The target was the single-stranded DNA-binding protein of Borreliella burgdorferi.

Target sequence: MADINSLVLSGRLTRDSELSYTESGMAVLRFSIANNRRMKKNDEWIDYPQYFDCVIFSKRAESLNDYLKKGKQVVVSGSLKYESWQDRNTGDKRSKVNIFVDNLQMFSSGSNTIQMQDSDVNSLTNHKKEDVVKDIDIVDDKFSEDIPF

Starting binder sequence: GEEDEEDREEYMRESSEIYSTLDEIKSLAKKFRKTKDEKILEKIKELLRELKEKYGRSKRPYIRTLDDGSIYLFDRDGRIYALKKPKQ

All structures and effects on binding were computed, not measured.

## Variant 1

Asp4Tyr, Asp7Gly and Asp67Lys together gave a large predicted gain, and the variant became the working design. In the binder's first helix, Tyr4 packed against target Phe57 and Ser58, where aspartate had no stable partner. Gly7 gave up most of the contact with target Met26, and Lys67, in a loop, held no lasting contact. Covering Phe57 with an aromatic ring plausibly helped, but the binder also shifted and no edit was tested alone.

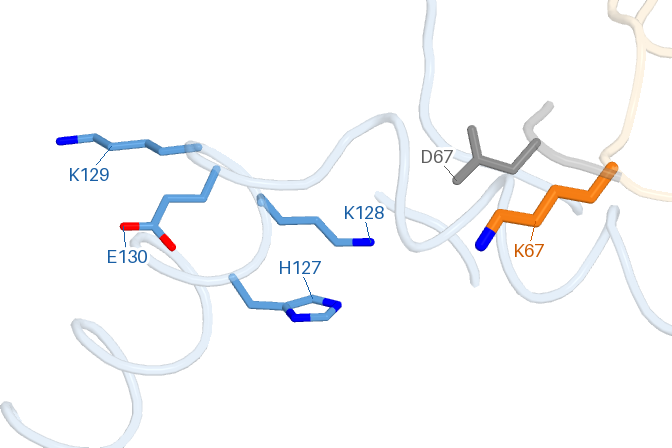
Asp67Lys beside target His127 to Glu130, with the old side chain gray, the new one orange and target residues blue. Only one of the repeated predictions is pictured each time, with dashes for its possible hydrogen bonds; some don't hold up in repeat predictions, and the text doesn't count them.

## Variant 2

Tyr19Met, Thr21Met, Ile80Tyr and Tyr81Phe left computed binding about level and were not kept. Met19 retained target Trp85 but lost Arg30, Glu83 and Lys96, while Met21 lacked threonine's hydrogen bond to target Arg88. On the binder's third strand, Tyr80 gained packing against target Pro148 and Phe149 as position 81 lost Phe149. These changes may have offset one another.

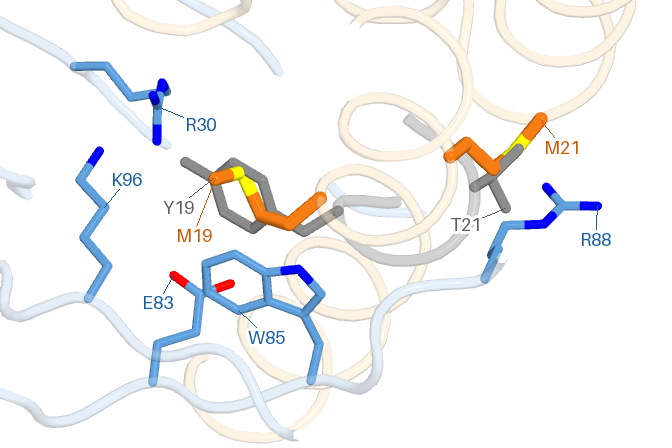
Tyr19Met and Thr21Met with target Arg30, Glu83, Trp85, Arg88 and Lys96.

## Variant 3

Leu66Lys scored about the same as the working design and was set aside. This first-strand leucine had no stable target partner, whereas lysine lay against target Ile136, a contact that apparently added little.

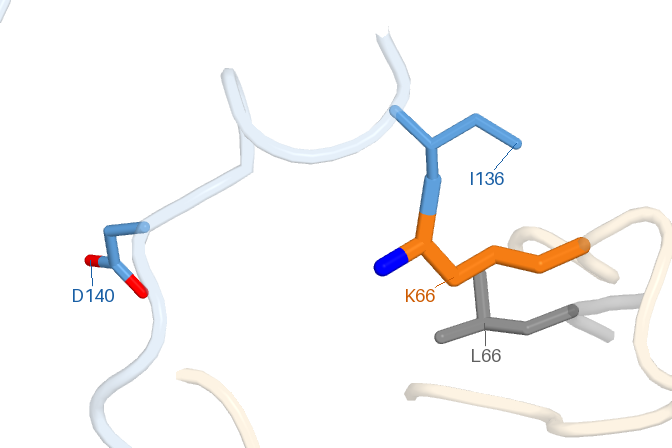
Leu66Lys with target Ile136 and Asp140.

## Variant 4

Arg57Lys made no appreciable difference to predicted binding and was dropped. The loop arginine had rested on target Tyr21 and hydrogen-bonded to its backbone. With the binder repositioned, lysine met target Pro148 instead, and new packing elsewhere may have compensated.

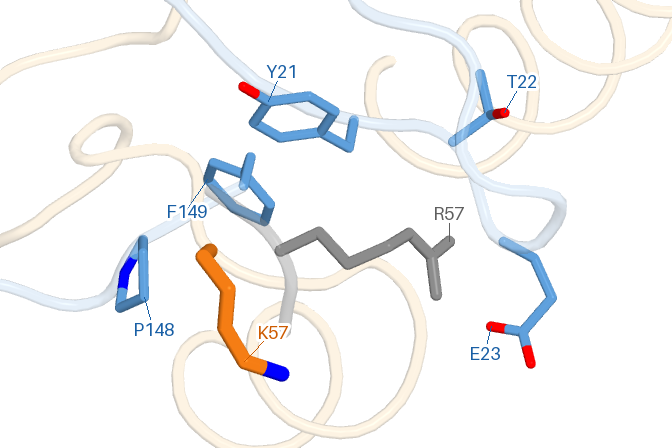
Arg57Lys with target Tyr21, Thr22, Glu23, Pro148 and Phe149.

## Variant 5

With Ser27Asn, computed binding held steady, and the working design stayed unchanged. The first-helix serine had hydrogen-bonded to target Asn89, whereas asparagine only grazed target Asp87, Asn89 and Phe149. Binder Glu24 formed its own hydrogen bond to Asn89, perhaps replacing the lost one.

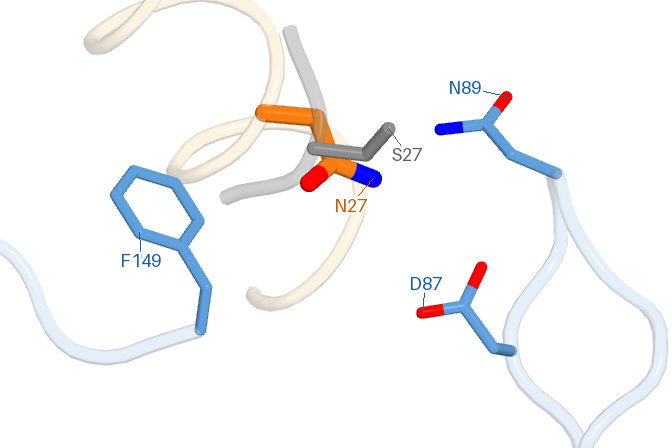
Ser27Asn with target Asp87, Asn89 and Phe149.

## Variant 6

Tyr81Met was predicted to boost binding slightly and was carried forward. Tyrosine had packed against target Phe149, while methionine only brushed target Ser144 and Ile147 in a shifted pose. These contacts did not explain the gain.

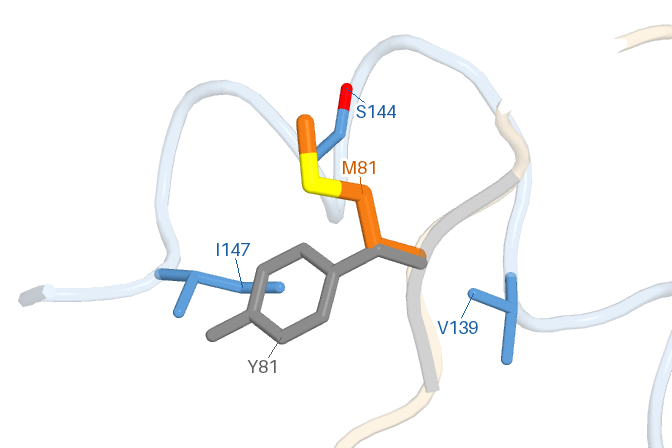
Tyr81Met with target Val139, Ser144 and Ile147, the old binder overlaid on the new pose.

## Variant 7

Arg8Pro, Leu66Lys and Phe74Tyr produced a predicted loss and were discarded. Arg8 had covered target Phe57 and Phe100; proline kept Phe57 but exchanged Phe100 for Met26. Lys66 and Tyr74 gained contacts with target Val139, yet binder Tyr4 left target Phe57 and Ser58. Proline lacks a backbone amide hydrogen and may have disturbed the first helix, although its effect was not isolated.

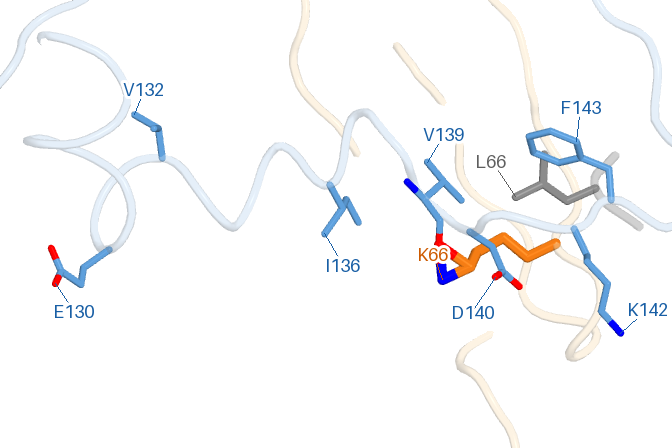
Leu66Lys with target residues including Val132, Ile136, Val139 and Asp140.

## Variant 8

The combination of Arg8Tyr, Arg64Lys and Leu66Lys scored far below the working design and was rejected. Tyr8 kept target Phe100 and hydrogen-bonded to Lys81 but left Phe57, while both new lysines formed salt bridges with target Asp135. Binder Tyr4 again lost its packing, and binder Tyr11 lost its hydrogen bond to target Arg30. Disruption around Phe57 may have outweighed the added charge pairs.

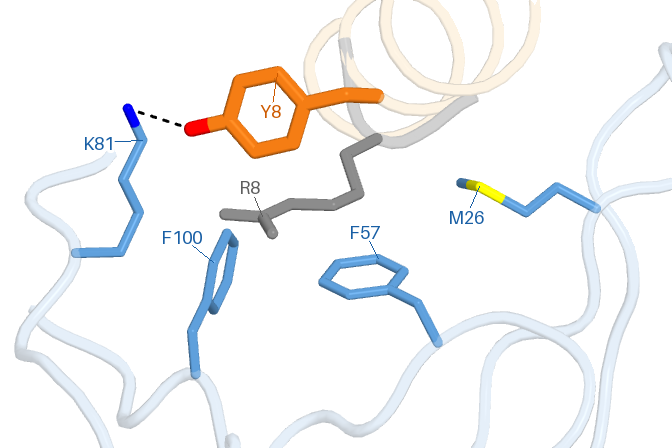
Arg8Tyr with target Met26, Phe57, Lys81 and Phe100.

## Variant 9

Glu10Gln, Tyr19Val, Arg33Asn and Arg64Asn made the design far less likely to bind, by the model, and none was kept. Glu10 had hydrogen-bonded to target Thr22 and Ser24, and Tyr19 had rested against target Glu83, Trp85 and Lys96. Neither arginine had a stable partner. The variant could not be placed reliably on the target, so blaming the lost carboxylate or ring remained conjecture.

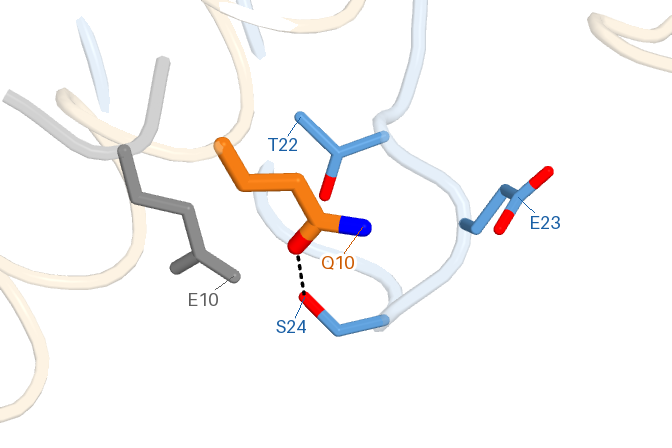
Glu10Gln with target Thr22, Glu23 and Ser24.

## Variant 10

With Gly56Pro, Ser58Ala, Leu66Lys and Met81Tyr, computed binding went up, and all four entered the working design. Pro56 and Ala58 touched the target only lightly, Lys66 had no stable partner, and the restored Tyr81 packed against target Ile147, which methionine had merely brushed. Binder Arg57 gained a backbone-to-backbone hydrogen bond with target Tyr21, and binder Lys59 a salt bridge with target Glu18. Replacing flexible glycine with proline may have steadied that loop, but no single edit could be credited.

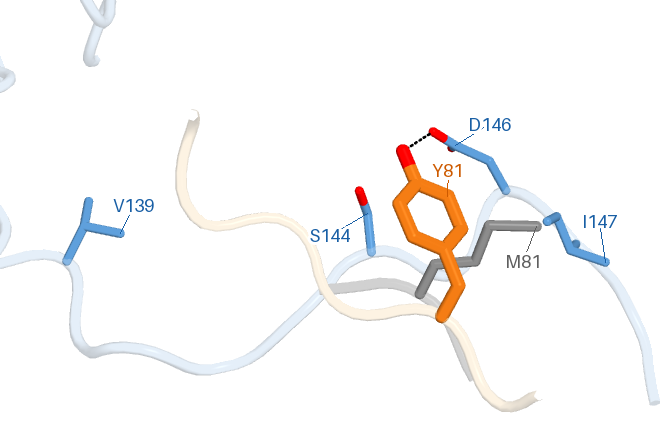
Met81Tyr with target Val139, Ser144, Asp146 and Ile147.

## Variant 11

Thr21Ala, Glu24Thr, Arg33Phe and Arg76Glu were predicted to diminish binding and were not adopted. Glu76 turned a loop's like-charge encounter with target Arg30 into a salt bridge. However, Ala21 and Thr24 gave up a hydrogen bond and a salt bridge, respectively, to target Arg88, and Phe33 lost arginine's close contact with target Phe149. Those losses may have dominated.

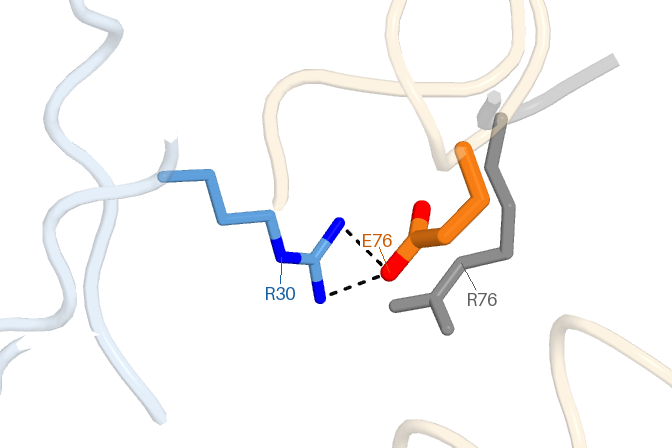
Arg76Glu with target Arg30.

## Variant 12

Ala82Pro gave a slight predicted gain and joined the working design. On the third strand, alanine had scarcely reached target Phe149, whereas proline packed against it as the binder shifted. Proline rings often pair well with aromatic faces, which may explain the difference.

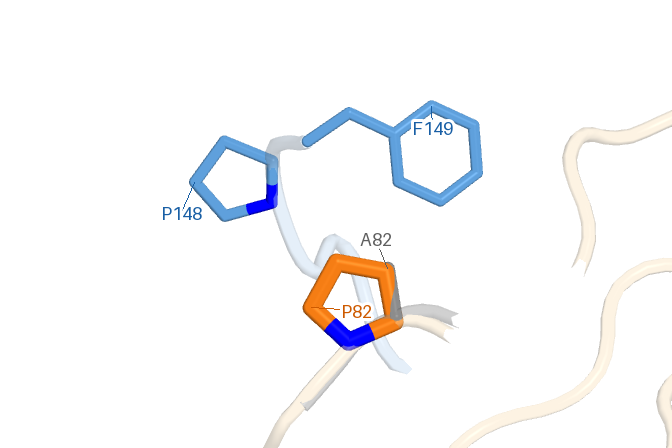
Ala82Pro with target Pro148 and Phe149, the old binder overlaid on the new pose.

## Variant 13

Tyr19Met, Lys59Ile, Ile63Glu and Pro82Ala brought a large predicted loss and were discarded. Met19 kept only target Trp85, Ile59 lost the salt bridge to target Glu18, and Glu63 lost the hydrophobic contact with target Ile136. Ala82 traded target Phe149 for backbone hydrogen bonds with Glu145 and Ile147. Because Tyr19Met had appeared in the neutral variant 2, the other edits probably contributed.

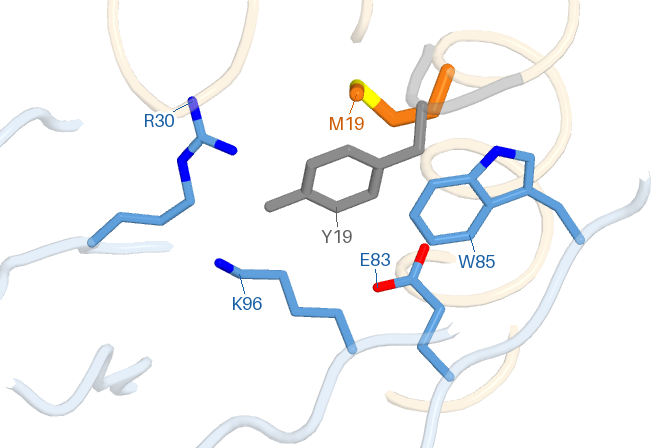
Tyr19Met with target Arg30, Glu83, Trp85 and Lys96.

## Variant 14

Lys84Met scored level with the working design and was not retained. The third-strand lysine had only skimmed target Phe149, and methionine found no stable partner, suggesting a peripheral position.

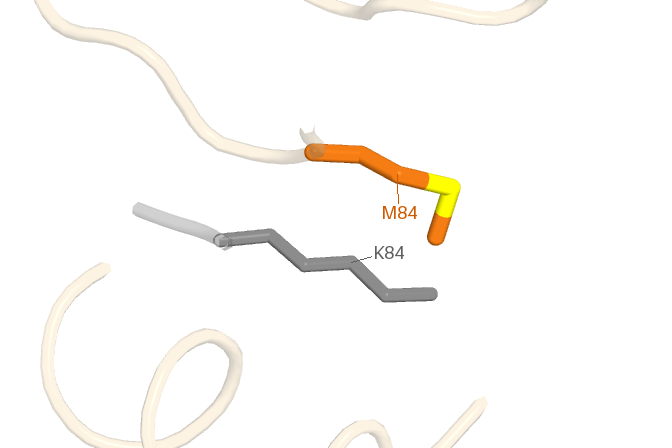
Lys84Met, with no target residue near enough to be drawn.

## What the predictions favored

Variant 12 was the best design overall, with predicted binding far above that of the start. It carried Asp4Tyr, Asp7Gly, Gly56Pro, Ser58Ala, Leu66Lys, Asp67Lys and Ala82Pro.

Final binder sequence: GEEYEEGREEYMRESSEIYSTLDEIKSLAKKFRKTKDEKILEKIKELLRELKEKYPRAKRPYIRTKKDGSIYLFDRDGRIYPLKKPKQ

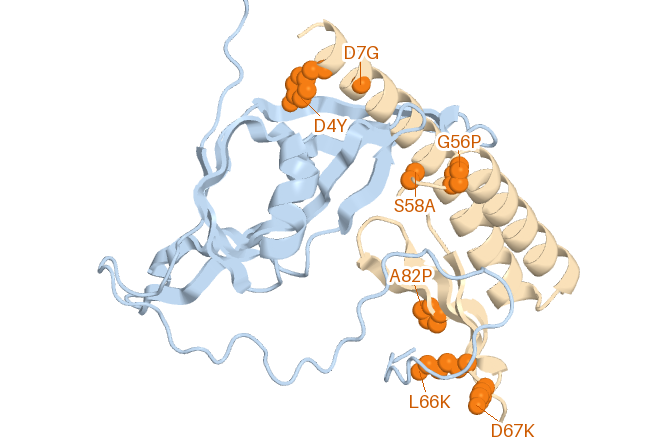
The final complex, with the target pale blue, the binder pale orange and side chains that differ from the start as orange spheres.

The predictions favored a first helix that covered the target's strands with aromatic or long side chains: binder Tyr4, Arg8, Tyr11 and Met12 around target Phe57 and Phe100, and binder Tyr19 against target Glu83, Trp85 and Lys96. Polar contacts accompanied these, notably from binder Glu10 to target Thr22 and Ser24. In the loops, binder Lys59 complemented the charge of target Glu18, and the unedited binder Asp77 paired with target Arg30 and Lys96. Nonpolar binder Ile63, Ile80 and Pro82 met Ile136, Ile147 and Phe149 in the target's tail.

The predictions disfavored combinations that replaced binder Arg8, changed Glu10 and Tyr19 together, removed the polar partners of target Arg88, or stripped the contacts of binder Lys59 and Ile63. All these warnings came from grouped edits, and new salt bridges elsewhere did not make up for the lost contacts.